# Editing a minibinder against an endolysin

The target is an endolysin: MKLNKEGYLLITKHEGLSLKAYLCPAKIPTIGYGNTYYPDGKRVTLLDKEITKEFAFDIFKEIADRFAKRVDTLVTKEINQNQFNALVSFAYNVGTGNFSSSTLLKKVNINPSDLSIKSEFLRWNKANKVVINGLTNRRNEEANIYFS

The starting binder: SALEELREAVRDFRDANQPSFLHPGPGPLDDPDRAIADLERAVEDLEGDDRREAEANLREKRAMRDRLRELRARLQ

Structure prediction before any mutation:
């Protein structure tokens, strides 16, 4: 499976856009739609030149498609496009390591229709042990899309 | 081919080791030993499902580090 237009919109909505490099809350130089490295593997630095919106989307799409490929590999059950988009948005935000190890993925691979999957999305709402409203909102939207 | 495998493994590691909003994040994203050490420390403070998930993640990162070491050795 691959992301569709709604999948890209879901991720970009929650990641936001910056045309200038900045420090994310984890103190990592970040640019574009939450990207900490470019598709060639070079890390973002605070000295990097401002990018265009078109370039920001291009680097985002290449990396997001890599996350989508990994999610497609990890999910062993048949799922629909909304479920796939929600899972890729989750993996993009928490990283493929957290996704691959998650009880969320485990439950999806047992039964994609398990209603407790909603609560597994919602558990992923903290940064540095503190609940973050933006993460809770994102997890709720991802869960709602998963079941829509 | 061996070089392409190494490049892919490095990208896989970086994707797996995105800055964590849920656990103390590692420093630079390209240091597997540091990422493993940071995750080991984080596991000590976790319980229940959070701990089980972090321990599974730790096993995966150790496997990725071992794969990177293997690929680098083949290229020498």
């Amino acid at each position: 499976m691959k992301l569709n237009k709604e999948g890209y919109l879901l991720i970009t909505k929650h990641e936001g856009l910056s045309l200038k490099a900045y420090l994310c809350p984890a103190k990592i130089p970040t640019i574009g739609y939450g990207n900490t490295y470019y598709p060639d593997g070079k890390r973002v630095t605070l000295l990097d030149k401002e990018i265009t919106k078109e370039f920001a989307f291009d680097i985002f799409k290449e990396i997001a498609d890599r996350f989508a490929k990994r999610v497609d590999t990890l999910v062993t059950k048949e799922i629909n496009q909304n479920q796939f988009n929600a899972l890729v948005s989750f993996a993009y935000n928490v990283g493929t390591g957290n996704f691959s190890s998650s009880t969320l993925l485990k439950k999806v691979n047992i039964n994609p229709s398990d209603l407790s999957i909603k609560s597994e999305f919602l558990r992923w709402n903290k940064a540095n042990k503190v609940v973050i409203n933006g993460l809770t909102n994102r997890r709720n939207e991802e869960a709602n899309i998963y079941f829509s | 081919s061996a070089l392409e495998e190494l490049r892919e493994a490095v990208r896989d590691f970086r994707d797996a080791n995105q800055p964590s909003f849920l656990h103390p994040g590692p420093g630079p994203l390209d240091d597997p030993d540091r990422a493993i050490a940071d995750l080991e420390r984080a596991v000590e403070d976790l319980e229940g499902d959070d701990r089980r998930e972090a321990e599974a993640n730790l096993r995966e990162k150790r496997a990725m580090r071992d794969r990177l070491r293997e690929l680098r050795a083949r290229l020498q």

All structures and effects here come from computation, not from experiment.

## Design 1: D30S

What happens when a loop gives up a negative charge? The binder's D30 forms a salt bridge with the target's R43.

Prediction: The design ranks worse, and no reliable pose emerges. Serine is short and neutral, so losing the charge pair is the likely cost.

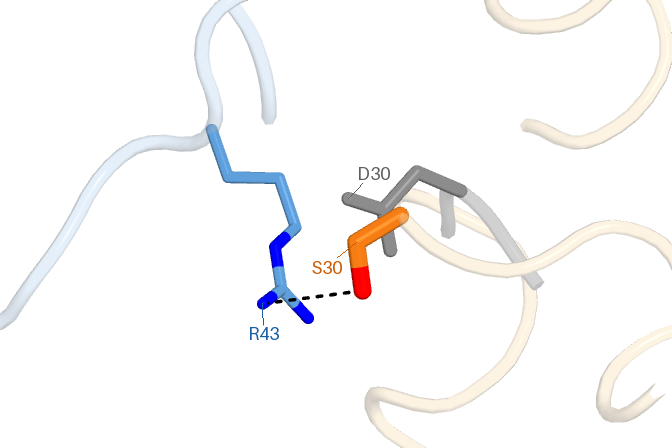
D30S beside R43, with the old side chain in gray, the new one in orange and target residues in blue. In every panel, a dashed line is a polar contact in that particular model; the description keeps to bonds found in a majority of the models.

## Design 2: R14A/D15W/L22W

How do an alanine and two tryptophans fare? In helix 1, R14 touches the target's Y37 and hydrogen-bonds to its G41 backbone. D15 engages the target's Y37, R66, F67 and T96, while loop residue L22 rests against its W124 and K126.

Prediction: Predicted binding is greatly reduced, and the binder's placement is uncertain. Removing the polar contacts of D15 could explain this, but so could the other edits.

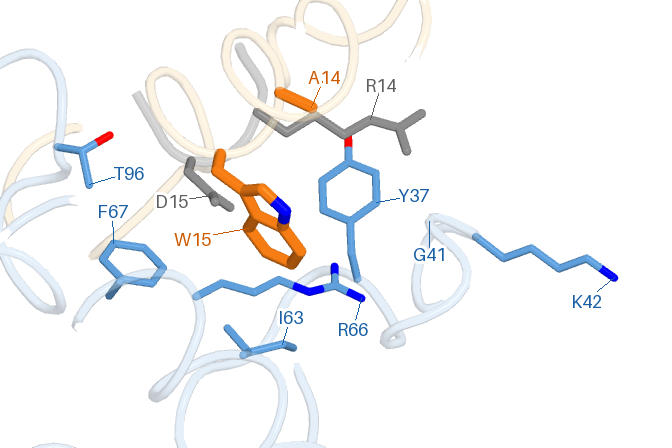
D15W and R14A near the target's Y37, G41, R66, F67 and T96.

## Design 3: L22P

Can proline stand in for the loop leucine that lies against the target's W124 and K126?

Prediction: This design ranks far lower, with no dependable model of the complex. Proline shortens the side chain's reach and restricts the backbone, so it may reshape the loop.

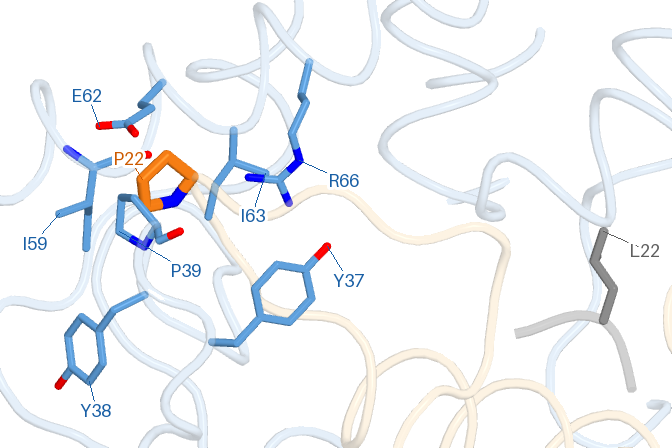
L22P laid onto the earlier pose, with the target's Y37, Y38, P39 and R66.

## Design 4: R14M/E53P

What comes of replacing a charged residue in both helix 1 and helix 3? R14 contacts the target's Y37 and G41. E53 touches the target's S102, hydrogen-bonds to T103 and pairs with R123, close to the like-charged E120.

Prediction: The pair is far inferior by the score and yields no trustworthy pose. Proline removes the carboxylate and probably disturbs helix 3, though R14M may contribute.

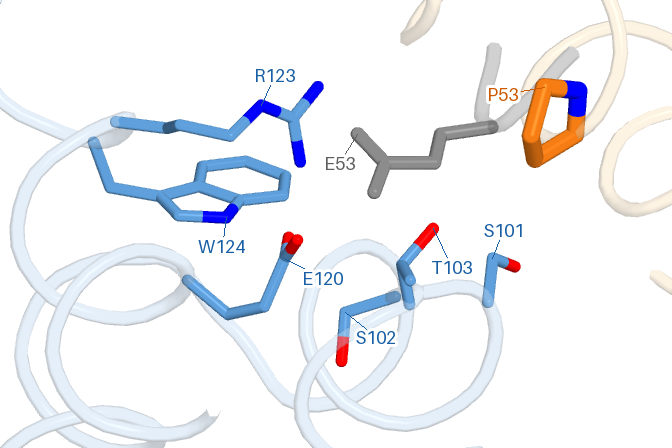
E53P laid onto the earlier pose, near the target's S102, T103, E120 and R123.

## Design 5: R14N/E53D/N57E

What if the replacements are all polar? R14 meets the target's Y37 and G41, and E53 its T103 and R123. N57, in helix 3, hydrogen-bonds to the target's N98 and, through its backbone, to S101.

Prediction: The design ranks worse. Without a credible pose, the contacts cannot show which edit is responsible.

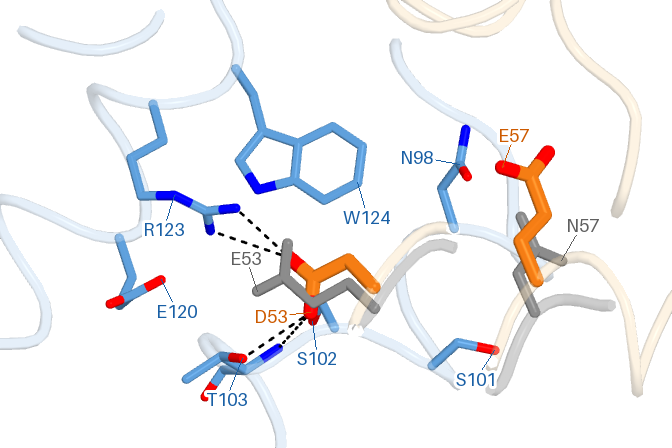
E53D and N57E with the target's N98, S101, T103 and R123.

## Design 6: D12R/D15V/P26L

How does the binder respond to two fewer acids and a loop leucine? D12 has no steady target contact, and P26 only grazes the target's I28. D15 hydrogen-bonds to the target's Y37 and T96 and pairs with R66.

Prediction: Predicted affinity decreases sharply, and the complex cannot be modelled reliably. Valine cannot reproduce aspartate's salt bridge, a plausible cause that is not tested separately.

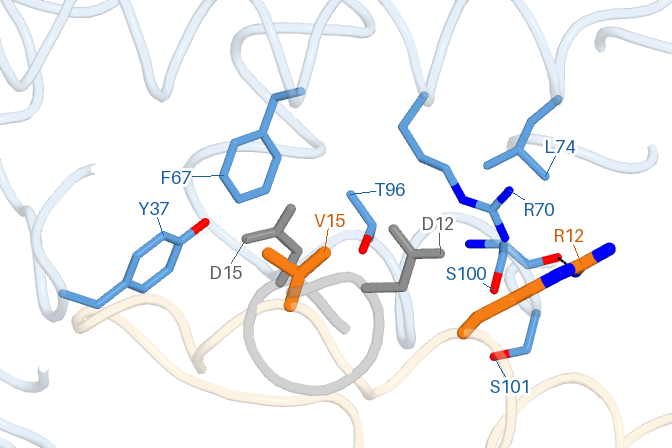
D15V and D12R with the target's Y37, F67, R70 and T96.

## Design 7: E53D

What does shortening this acid do by itself? The binder's E53 sits among the target's S102, T103, E120 and R123.

Prediction: The design ranks far better and becomes the parent sequence. D53 keeps the T103 hydrogen bonds and R123 salt bridge, and also touches the target's W124. The binder's D49 gains a backbone hydrogen bond to R123, while its E60 loses the salt bridge to the target's R70.

The shorter acid may let helix 3 sit closer. The setback in design 5 now points toward R14N, N57E or the combination.

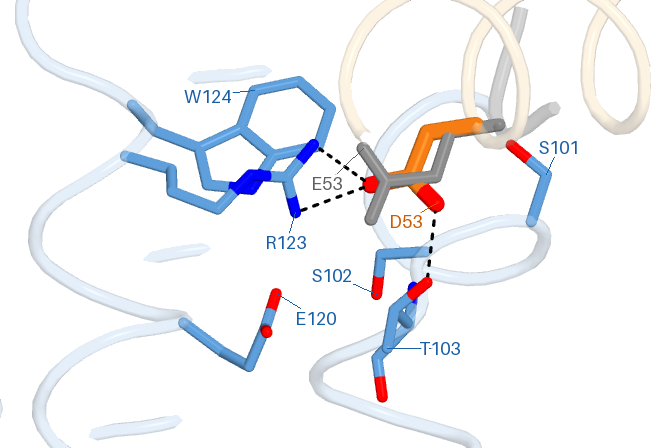
E53D among the target's S102, T103, E120, R123 and W124.

## Design 8: R11H/Q18L/A56L

How do a histidine and two leucines suit the interface? R11, in helix 1, lies against the target's like-charged R66. Loop residue Q18 touches the target's Y37, F67 and G95 and hydrogen-bonds to its Y92 backbone. A56, in helix 3, meets the target's S101.

Prediction: It ranks far lower than the parent sequence, and the pose is unresolved. Leucine cannot make the side-chain hydrogen bond at 18 and might crowd position 56.

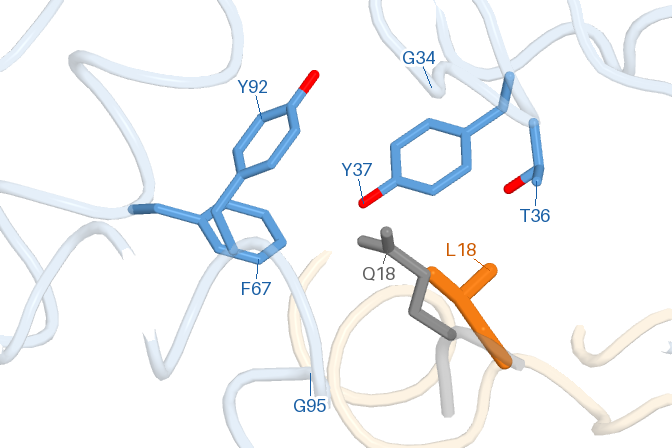
Q18L laid onto the earlier pose, near the target's Y37, F67, Y92 and G95.

## Design 9: R11W

What does an aromatic ring do where the binder's R11 faces another positive charge, the target's R66?

Prediction: Predicted binding is reduced. W11 spreads across the target's P39, D40, G41 and R66, and the charge repulsion is gone. These contacts do not explain the drop, though the large ring may fit awkwardly.

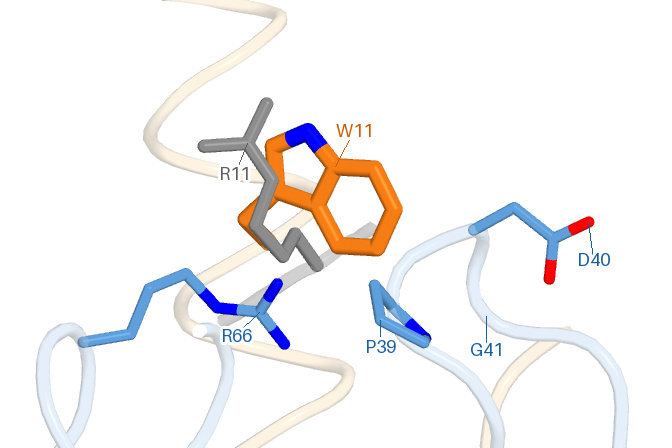
R11W against the target's P39, D40, G41 and R66.

## Design 10: Q18F

How does phenylalanine compare with Q18, which lies beside the target's Y37 and F67 and hydrogen-bonds to its Y92 backbone?

Prediction: The design ranks far worse. F18 touches the target's N35, Y37, F67 and Y92 and makes a backbone hydrogen bond with G95, but the bond to Y92 disappears. The loop's contacts also shift, with the binder's P19 leaving the target's I28. Despite its aromatic neighbours, this site seems to want a hydrogen-bond donor.

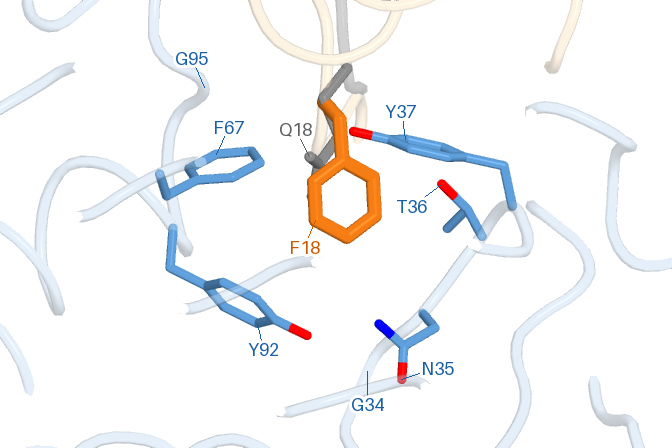
Q18F among the target's N35, Y37, F67, Y92 and G95.

## Design 11: R14F/D53Y

What about an aromatic residue on each contacting helix? R14 now touches the target's G41, while D53 bonds with its T103 and R123.

Prediction: Predicted affinity decreases greatly, with no convincing placement of the binder. Tyrosine is bulky and uncharged where a small acid is favored, though the share due to R14F is unknown.

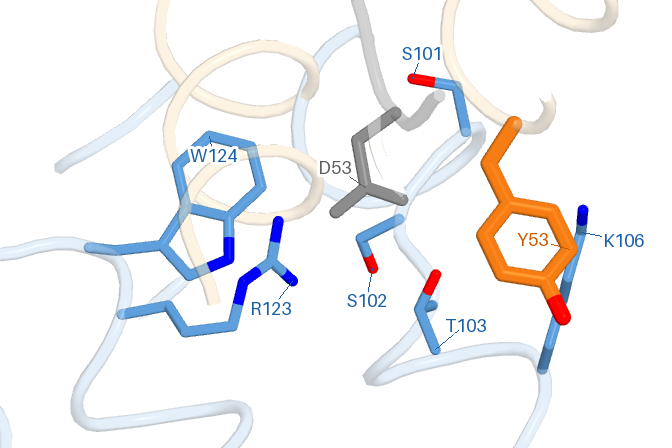
D53Y laid onto the earlier pose, near the target's T103, R123 and W124.

## Design 12: L29A/D53E/E60D

What follows from changing side-chain lengths while keeping the charges? Loop residue L29 leans on the target's Y37 and R43, and D53 engages its T103 and R123. E60, in helix 3, hydrogen-bonds to the target's S100 and touches S101.

Prediction: The result is far inferior by the score, and its pose is uncertain. D53E undoes the favorable edit of design 7, and the two shortened residues may lose their reach.

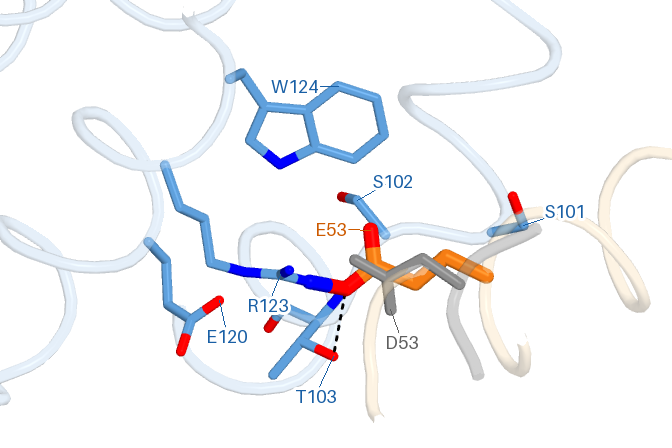
D53E with the target's S102, T103, E120, R123 and W124.

## Design 13: F21M/A56E/E60M

How do two methionines and a relocated acid perform? Loop residue F21 nestles against the target's A127 and L135, with a backbone hydrogen bond to N128. A56 and E60 face the target's S100 and S101 patch.

Prediction: The design ranks far lower, and no dependable complex is found. Losing the ring at 21 or disturbing the fit against the serines could each be responsible.

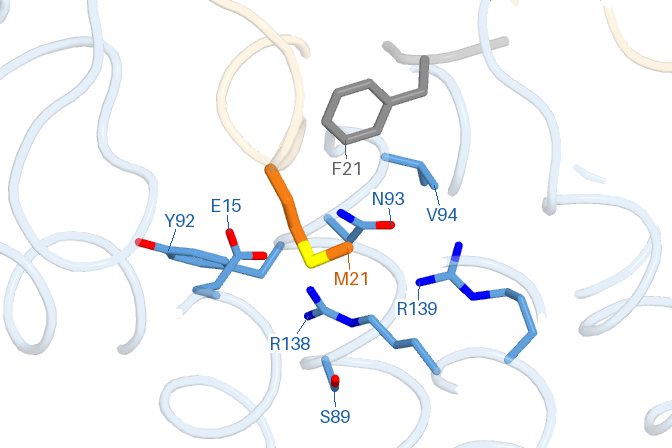
F21M laid onto the earlier pose, with the target's Y92, N93, V94 and R139.

## Design 14: F21W

What does a larger ring do in place of F21, which contacts the target's A127, N128 and L135?

Prediction: It ranks worse. W21 keeps L135 and hydrogen-bonds to the target's N93 backbone, but loses A127 and N128. Phenylalanine's size probably suits this spot better.

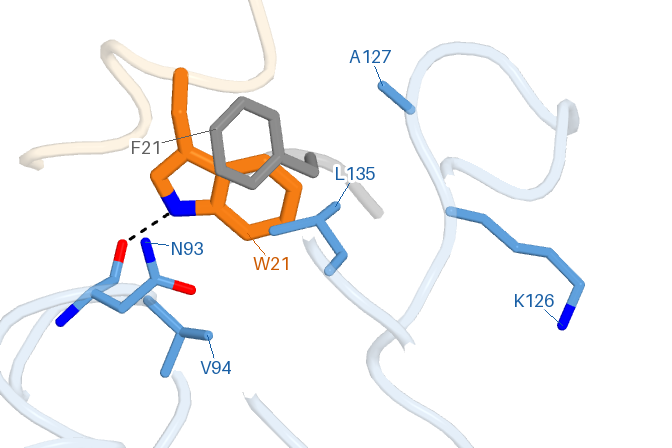
F21W near the target's N93, A127 and L135, with the old binder laid onto the new pose.

## Design 15: L22E/D53E

How do glutamates behave on either side of the target's W124? L22 and D53 both touch it, and D53 also bonds with the target's T103 and R123.

Prediction: Predicted binding is much reduced, leaving no reliable pose. Restoring the longer acid at 53 probably hurts, so the effect of a charge at 22 cannot be separated.

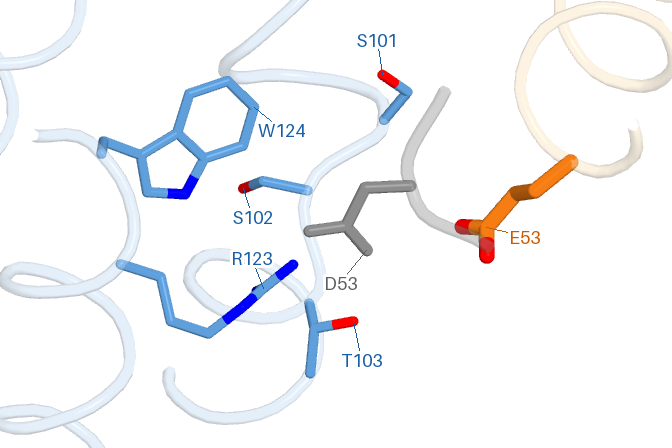
D53E laid onto the earlier pose, beside the target's T103, R123 and W124.

## Design 16: R11L/A16S/Q18K

What happens when a positive charge leaves helix 1 and one appears in the loop? R11 faces the target's R66, the backbone of A16 hydrogen-bonds to the target's T96, and Q18 bonds to the target's Y92 backbone.

Prediction: The design is superior by the score and is the new parent sequence. L11 lies against the target's Y37 and R66, S16 adds a backbone hydrogen bond with its G97, and K18 keeps the Y92 bond. The binder's E8 and D12 now both pair with R66.

Lysine remains a donor, and leucine may free R66 to meet nearby acids. R11W also removed the charge yet ranked worse, so shape may matter too. No edit can be credited alone.

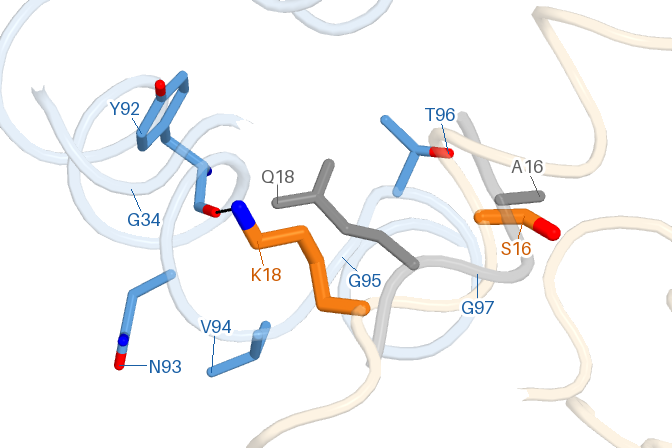
Q18K and A16S near the target's Y92, G95, T96 and G97.

## Design 17: L11Q/N57Y/E60D

How do a glutamine, a tyrosine and a shorter acid compare? L11 touches the target's Y37 and R66. N57 touches its G97 and hydrogen-bonds to N98, while E60 hydrogen-bonds to its S100.

Prediction: Predicted affinity decreases. Q11 loses Y37, Y57 rests on N98 without the hydrogen bond, and D60 switches to the target's S101. The salt bridges from the binder's E8 and D12 to R66 also vanish. Any of these changes could contribute.

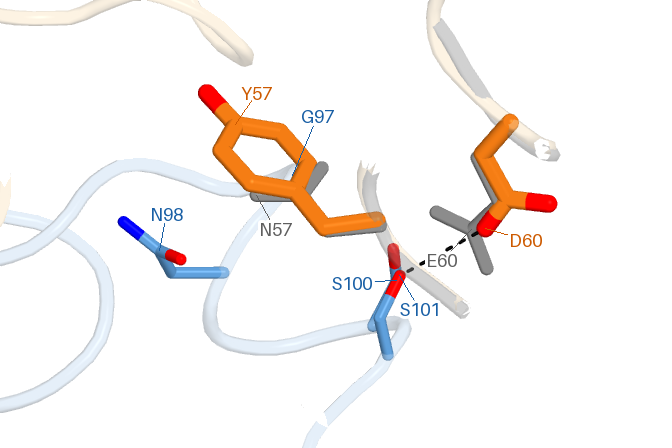
N57Y and E60D along the target's G97, N98, S100 and S101.

## Design 18: E8D/P26N

What do a shorter acid in helix 1 and an amide in the loop bring? E8 pairs with the target's R66, and P26 has no steady target contact.

Prediction: This design ranks far higher, and both edits are kept. D8 only brushes R66, while N26 hydrogen-bonds to the target's V94 backbone. The binder's R7 gains a hydrogen bond to the target's D40 backbone, and its F21 gains contact with N93. Asparagine may help anchor the loop, but the edits were not tested apart.

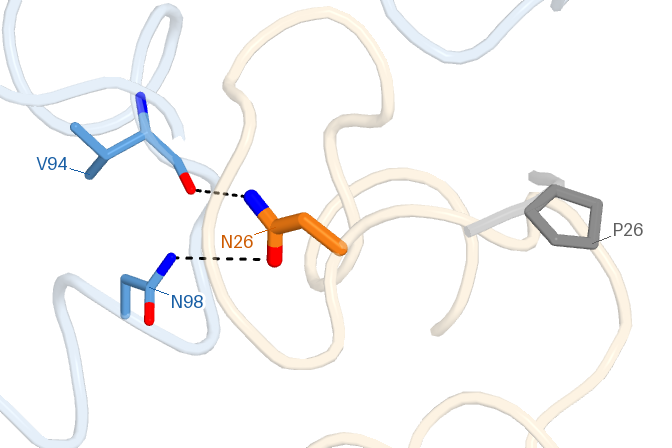
P26N near the target's V94 and N98, with the old binder laid onto the new pose.

## The final design

Design 18 is the best overall. It carries E8D/R11L/A16S/Q18K/P26N/E53D, ranks far better than the start and has a confidently predicted interface.

Its sequence: SALEELRDAVLDFRDSNKPSFLHPGNGPLDDPDRAIADLERAVEDLEGDDRRDAEANLREKRAMRDRLRELRARLQ

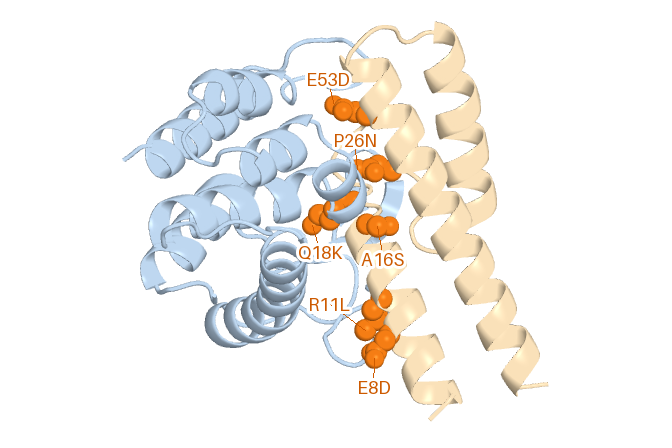
The final complex, with the target in pale blue, the binder in pale orange and the changed side chains as orange spheres.

## What this target wants

On helix 3, the predictions favor a short acid at binder position 53, facing the target's T103 and R123. This is the only gain traced to a single edit. Nearby, the binder's D50 also pairs with R123, while N57 and E60 hydrogen-bond to the target's N98 and S100.

On helix 1, they favor the binder's D12 and D15 around the target's R66, with leucine at 11, although this evidence comes from combined edits.

In the loop, they favor a donor such as lysine at 18 for the target's Y92 backbone, phenylalanine at 21, leucine at 22 and an acid at 30 for the target's R43. Asparagine at 26 adds a bond to the target's V94 backbone.

The predictions argue against tryptophan at 11 or 21, phenylalanine at 18, proline at 22, serine at 30 and the longer acid at 53. Overall, they favor well-placed polar groups and closely fitting side chains over added bulk.